# Fitting a minibinder to a dockerin surface

How can one small protein satisfy a surface where leucines, isoleucines and tyrosine rings lie among serines, asparagines and positive charges? Covering the greasy groups releases water, but each polar group buried alongside them needs a new partner. This is the problem posed by the dockerin domain of endoglucanase F from Acetivibrio thermocellus, here the target of an 89-residue minibinder.

Target sequence: PGIMLGDVNFDGRINSTDYSRLKRYVIKSLEFTDPEEHQKFIAAADVDGNGRINSTDLYVLNRYILKLIEKFPA

Starting binder: SKKARKEAVVKKALDKLDKIVADLEAIINDKKGVMSKAKKRRILKGLRRDANEIIDIIDDVDPSDDEDLRITLREAKTAKRVILKLLAQ

Folding the sequences together gives this model.
């Protein structure tokens, strides 16, 4: 089963709730204790495809949600 | 320290952007006009003020040598551009 880029709450949609969850991770308010859950999150969160989850991914997700881009660069 | 202050500014800016992104998404996706034009304009004007505040707080701590601040500043400016485009309609 595929991981949908940008869908970090795994509800099948990519919207501002995903932005909020990704933000919590970037500012370290959201942490994972289960390595499998962490890897699943990383796979969905890496919307710019560089293997790191940071402010750049938030910026890219923001542009997607606001309809400034139609595809993630990854 | 300066690094700690800059990290705190990033967190504050991203908390404010969280709301801006959600409100802009709602306005952009309201194709059926559940929100009146007057209500959308009122919300957008508030978001413009909020985006300006984010830009101001980041500029106050000099973002030039901090990657997270530079990227967050670009995000806030991008949001402001969308807000202004929607207000011009």
């Amino acid at each position: 089963p595929g991981i949908m880029l940008g869908d970090v709450n795994f509800d099948g949609r990519i919207n501002s709730t995903d932005y909020s969850r990704l933000k919590r991770y970037v500012i370290k308010s959201l942490e994972f204790t289960d390595p499998e859950e962490h890897q699943k999150f990383i796979a969905a969160a890496d919307v710019d495809g560089n293997g790191r989850i940071n402010s750049t991914d938030l910026y890219v997700l923001n542009r997607y949600i606001l309809k400034l881009i139609e595809k993630f660069p990854a | 320290s300066k690094k700690a202050r800059k990290e705190a500014v990033v967190k504050k800016a991203l908390d404010k952007l969280d709301k801006i992104v959600a409100d802009l998404e709602a306005i952009i996706n309201d194709k059926k006009g559940v929100m009146s034009k007057a209500k959308k304009r009122r919300i957008l004007k508030g978001l413009r003020r909020d985006a300006n505040e984010i830009i101001d707080i980041i500029d106050d701590v000099d973002p030039s040598d901090d990657e997270d601040l530079r990227i967050t500043l670009r995000e806030a400016k991008t949001a402001k551009r969308v807000i202004l485009k929607l207000l011009a309609q």

All structures and binding outcomes here are computed estimates, and none has been measured.

At the start, the binder's first helix runs past target Ser16, Tyr19, Lys23 and Leu66, while its third helix meets target Ser55, Thr56, Tyr59 and Asn62. Each variant is built on the best design so far and compared with it. Residues belong to the binder unless marked as the target's.

## Leu24Gln and Arg81Trp

What happens when a leucine turns polar and an arginine turns aromatic?

Result: Predicted affinity is about the same, so the starting design stays. Gln24 rests against target Leu66 as leucine does, and Trp81 reaches target Leu68, whereas arginine has no steady partner. Elsewhere, Lys11 leaves target Ile27, and Asp15 trades its salt bridge from target Lys23 to target Arg24. Gains and losses may cancel.

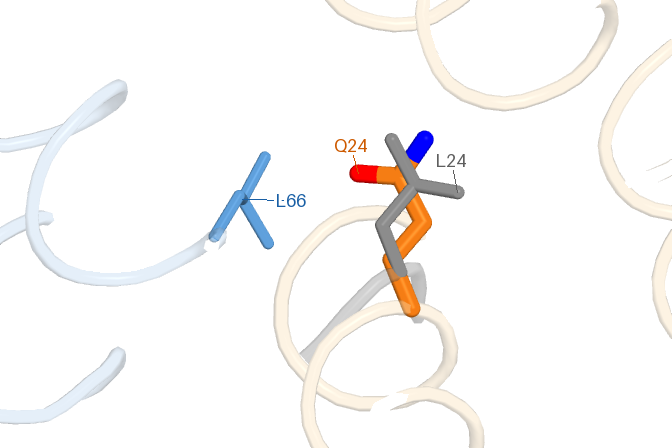
Leu24Gln beside target Leu66, with the old side chain gray, the new one orange and the target's residues blue. These views use one predicted model apiece and draw its polar contacts as dashes; only those that persist from model to model count as bonds in the text.

## Asp15Gln and Arg74Trp

How does the binder fare with an amide and a large ring in place of two charges?

Result: The pair is predicted to impair binding severely and is dropped. In the starting design, Asp15 forms a salt bridge with target Lys23 and Arg74 lies against target Tyr59. The variant cannot be placed reliably on the target, so its contacts cannot show which swap is responsible.

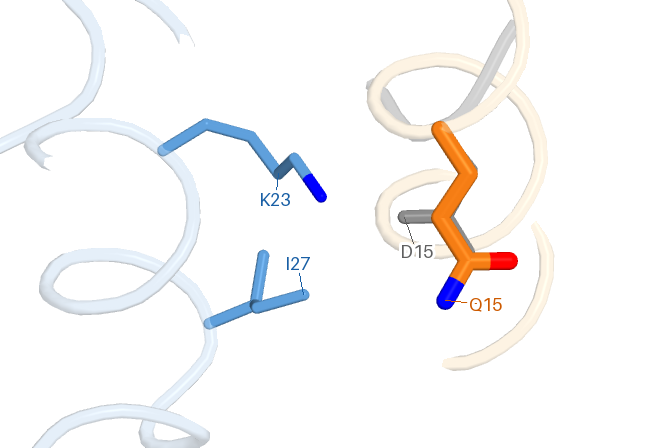
Asp15Gln with target Lys23 and Ile27.

## Leu14Trp and Thr72Tyr

What does an added aromatic ring on each contacting helix do?

Result: Predicted affinity is far lower, and neither swap is kept. Leu14 normally nestles against target Lys23 and Leu58, while Thr72 only grazes target Ser55. The rings may be too bulky, but no trustworthy arrangement of the complex emerges to confirm it.

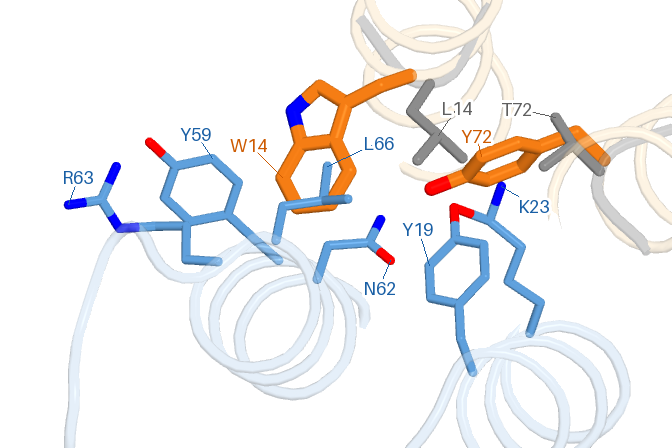
Leu14Trp and Thr72Tyr, with the old binder overlaid on the new pose, among target Tyr19, Lys23, Tyr59 and Asn62.

## Asp18Ser, Ala22Ser, Leu24Met and Ile71Ser

What follows from introducing three serines and a methionine?

Result: Predicted affinity falls, and the variant is set aside. Ser18 touches target Tyr19 but lacks aspartate's salt bridge to target Lys23 and hydrogen bond to target Ser20. Ser71 bonds to the backbone of target Ser55 while losing target Thr56. Positions 22 and 24 keep their contacts, so the cost plausibly lies at 18 or 71.

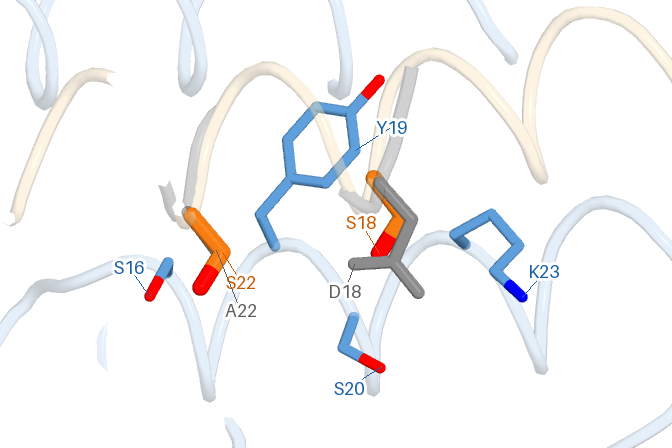
Asp18Ser and Ala22Ser with target Ser16, Tyr19, Ser20 and Lys23.

## Glu25Asn and Ile71His

How do a shorter side chain at 25 and a polar ring at 71 suit the site?

Result: These swaps are predicted to impair binding, so the start remains in place. Asn25 still bonds to the side chain of target Ser16, but loses glutamate's hold on that residue's backbone and on target Asn15. His71 adds hydrogen bonds to target Ser55 and Thr56. New hydrogen bonds alone evidently do not guarantee a gain.

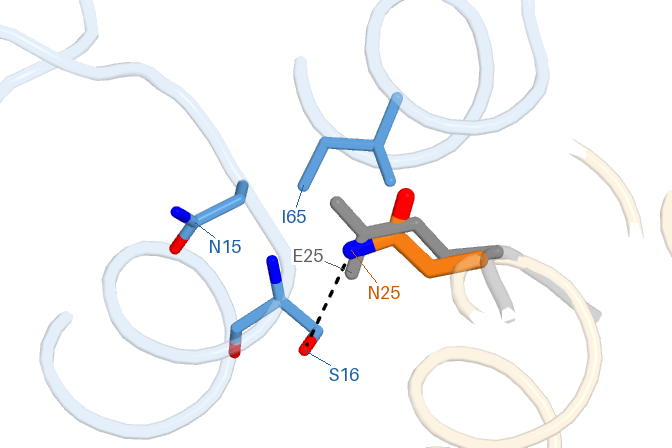
Glu25Asn with target Asn15, Ser16 and Ile65.

## Leu24Thr and Ile71Gln

What if two greasy side chains both become polar?

Result: Predicted affinity is higher, making this the best design so far. Thr24 keeps the contact with target Leu66, and Gln71 keeps those with target Ser55 and Thr56, while Glu75 gains target Leu58. Glutamine may suit its hydroxyl-bearing neighbours, but such similar contacts explain little of the gain.

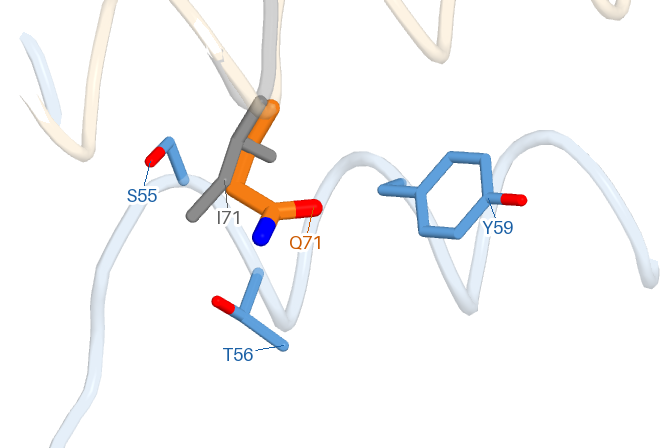
Ile71Gln with target Ser55, Thr56 and Tyr59.

## Asn29Gln and Glu75Tyr

What comes of a longer amide at the edge and a tyrosine in the middle?

Result: A large drop in predicted affinity rules this variant out. Gln29, like asparagine, only brushes target Lys67. Tyr75 gives up glutamate's hydrogen bonds to target Tyr19 and Asn62 and bonds to the target backbone instead. Val21 also loses target Tyr19 and Ile65, suggesting that the ring disturbs how the first helix sits.

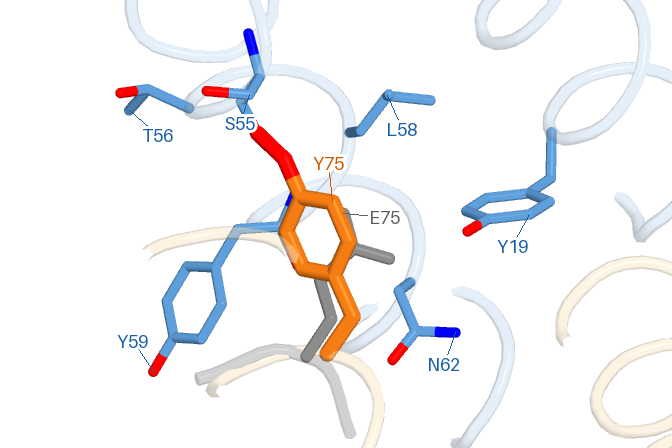
Glu75Tyr with target Tyr19, Ser55, Leu58, Tyr59 and Asn62.

## Asp68His and Glu75Ile

How does the third helix manage with histidine and isoleucine replacing two acids?

Result: The pair is predicted to improve binding, and both swaps carry forward. His68 loses aspartate's hydrogen bond to target Ser55. Ile75 loses the bonds to target Tyr19 and Asn62 but stays against target Leu58, Tyr59 and Asn62. Avoiding the cost of burying a charge may compensate in this setting, though neither swap is tested alone.

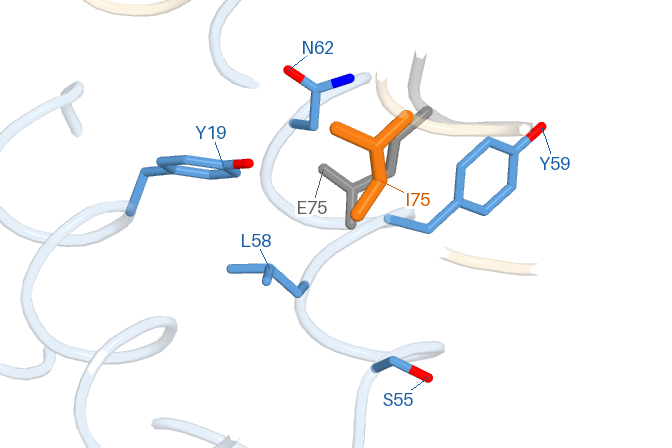
Glu75Ile with target Tyr19, Leu58, Tyr59 and Asn62.

## Asp18Thr, Val21Asn, Asn29Trp and His68Asp

What happens when three first-helix positions change and Asp68 returns?

Result: Predicted binding is much weaker, and all four swaps are discarded. Thr18 touches target Ser20 and Lys23 without aspartate's hydrogen bond or salt bridge. Asn21 replaces valine's nonpolar contact on target Tyr19 with hydrogen bonds to target Tyr19 and Asn62. Trp29 leans on target Lys67, and Asp68 regains its bond to target Ser55. The losses at 18 and 21 are plausible causes.

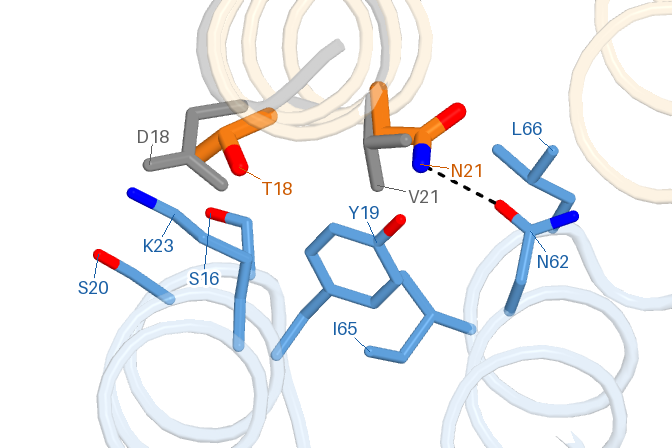
Asp18Thr and Val21Asn with target Tyr19, Ser20, Lys23 and Asn62.

## Ile75Glu and Ala79Asn

What is the effect of two polar groups one helical turn apart?

Result: Predicted affinity is probably lower, so the best design so far stands. Glu75 recovers its hydrogen bonds to target Tyr19 and Asn62 but lacks isoleucine's contact with target Leu58. Asn79 also bonds to target Asn62, which alanine scarcely reaches. Here the new bonds may not quite repay the lost packing.

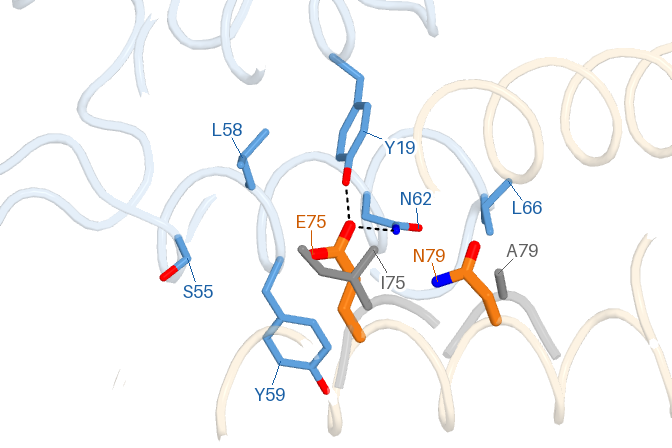
Ile75Glu and Ala79Asn with target Tyr19, Leu58, Tyr59 and Asn62.

## Glu25Gln, Glu67Phe, Gln71Ile and Ile75Gln

What does redistributing polar and nonpolar groups across both helices do?

Result: Predicted binding is essentially unchanged, and nothing carries forward. Gln25 keeps the backbone bond to target Ser16 but loses the side-chain one. Phe67 settles on target Thr56, where Ile71 replaces a hydrogen bond with packing. Gln75 adds bonds to target Tyr19 and Asn62 while retaining target Leu58. The exchanges appear to balance.

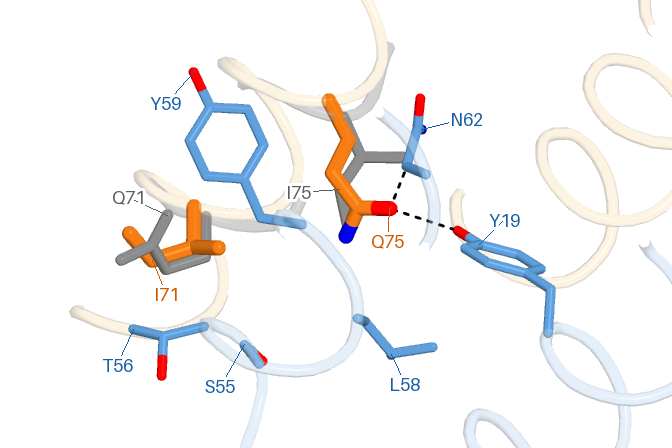
Ile75Gln and Gln71Ile with target Tyr19, Ser55, Thr56, Leu58 and Asn62.

## Lys11Ser, Gln71Arg, Arg74Phe and Thr78Trp

How does the site respond to a trimmed lysine and a more aromatic third helix?

Result: The set is predicted to impair binding greatly and is rejected. Beforehand, Lys11 meets target Ile27, Gln71 bonds to target Thr56, Arg74 lies on target Tyr59, and Thr78 skims the same ring. Crowding there is possible, but the variant's placement is too uncertain to interpret.

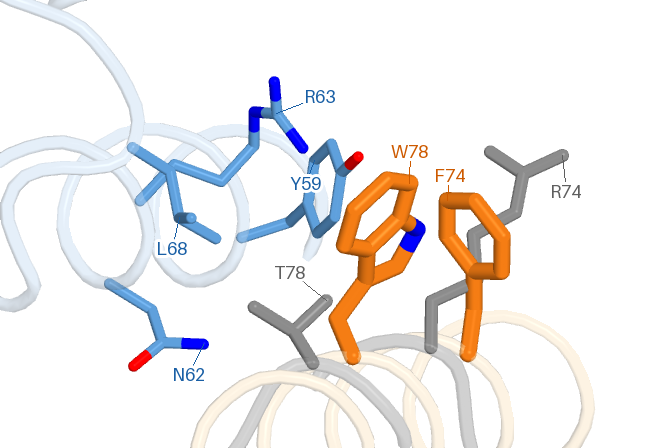
Thr78Trp and Arg74Phe with target Tyr59, Asn62, Arg63 and Leu68.

## Val10Leu, Glu67His, His68Asp and Ala79Asn

What if histidine and an acid trade places, alongside a leucine at 10 and an asparagine at 79?

Result: Predicted affinity is far higher, and this becomes the best design so far. Light touches become hydrogen bonds: His67 to target Ser55 and Thr56, Asp68 to target Ser55, and Asn79 to target Asn62. Position 10 has no steady target contact before or after. The polar network is a likely explanation, although Asp68 and Asn79 also appear in discarded variants and no single swap can take the credit.

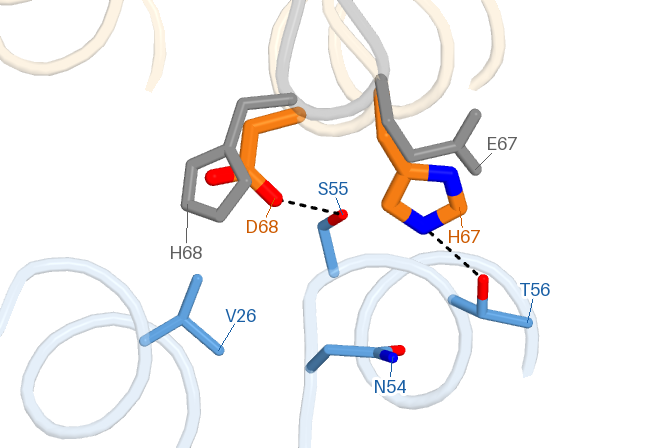
Glu67His and His68Asp with target Val26, Asn54, Ser55 and Thr56.

## Thr24Leu and Ile75Glu

How do two starting residues behave in these new surroundings?

Result: Together they are predicted to improve binding slightly, and both are kept. Leu24 takes over threonine's contact with target Leu66. Glu75 again bonds to target Tyr19 and Asn62 and leaves target Leu58, which Leu14 now covers along with target Ile27. The earlier return of Glu75 accompanies a probable loss, so its value may depend on the other residues present.

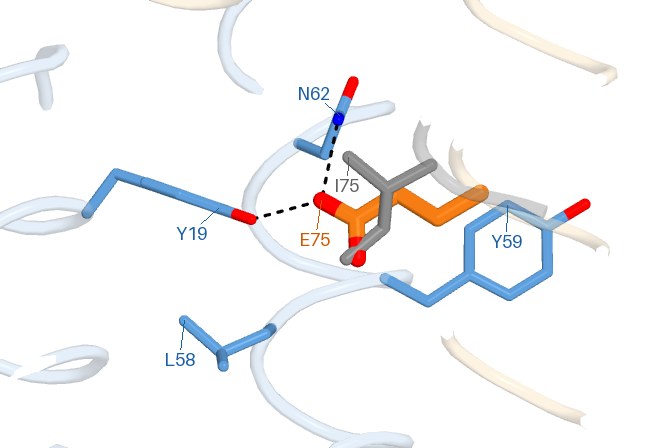
Ile75Glu with target Tyr19, Leu58, Tyr59 and Asn62.

## Asp18Gln and Val82Asp

What happens when the first helix loses a negative charge and the third gains one?

Result: Predicted affinity drops sharply, and neither swap is retained. Gln18 hydrogen-bonds to target Ser20 and Lys23 but cannot form aspartate's salt bridge. Asp82 pairs with target Arg63 at the expense of valine's contact with target Leu68. The new charge pair apparently does not replace what is lost.

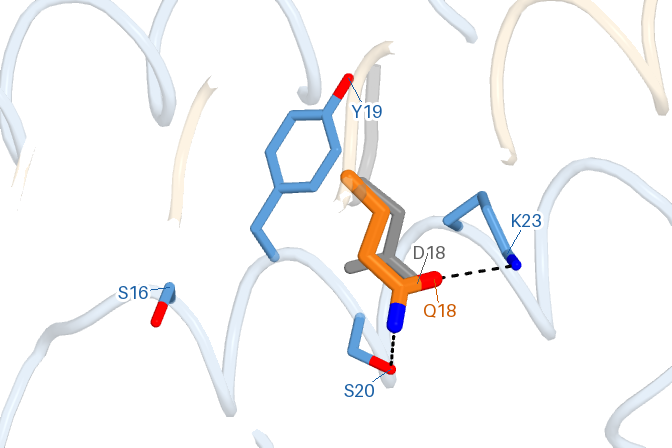
Asp18Gln with target Ser16, Tyr19, Ser20 and Lys23.

## What this target wants from a binder

The best design overall is the variant that restores Leu24 and Glu75. It differs from the start by Val10Leu, Glu67His, Ile71Gln and Ala79Asn, its predicted affinity is far higher, and its interface is modelled with confidence.

Final binder: SKKARKEAVLKKALDKLDKIVADLEAIINDKKGVMSKAKKRRILKGLRRDANEIIDIIDDVDPSDDHDLRQTLREAKTNKRVILKLLAQ

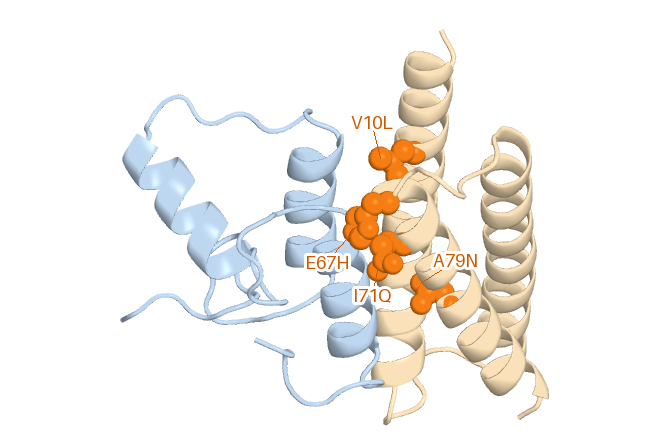
The whole final complex, with the target pale blue, the binder pale orange and side chains that differ from the start as orange spheres.

On the first helix, the predictions favor acids: Asp15 and Asp18 facing target Lys23, and Glu25 reaching target Ser16. Every variant that replaces Asp18 fares worse, though always with other swaps present. Among these acids belong medium-sized nonpolar groups, with Leu14 against target Ile27 and Leu58, Val21 against target Tyr19 and Ile65, and Leu24 and Ile28 against target Leu66. Position 24 also tolerates polar residues.

On the third helix, they favor polar His67, Asp68, Gln71 and Thr72 around target Ser55 and Thr56, and Asn79 at target Asn62. Arg74 and Thr78 lie against target Tyr59, and Val82 covers target Leu68. Position 75 accepts glutamate, isoleucine or glutamine, depending on context.

The predictions argue against combinations that remove the acids at 15 or 18, shorten Glu25, make Val21 or Val82 polar, or put large aromatic rings at 14, 72, 74, 75 or 78.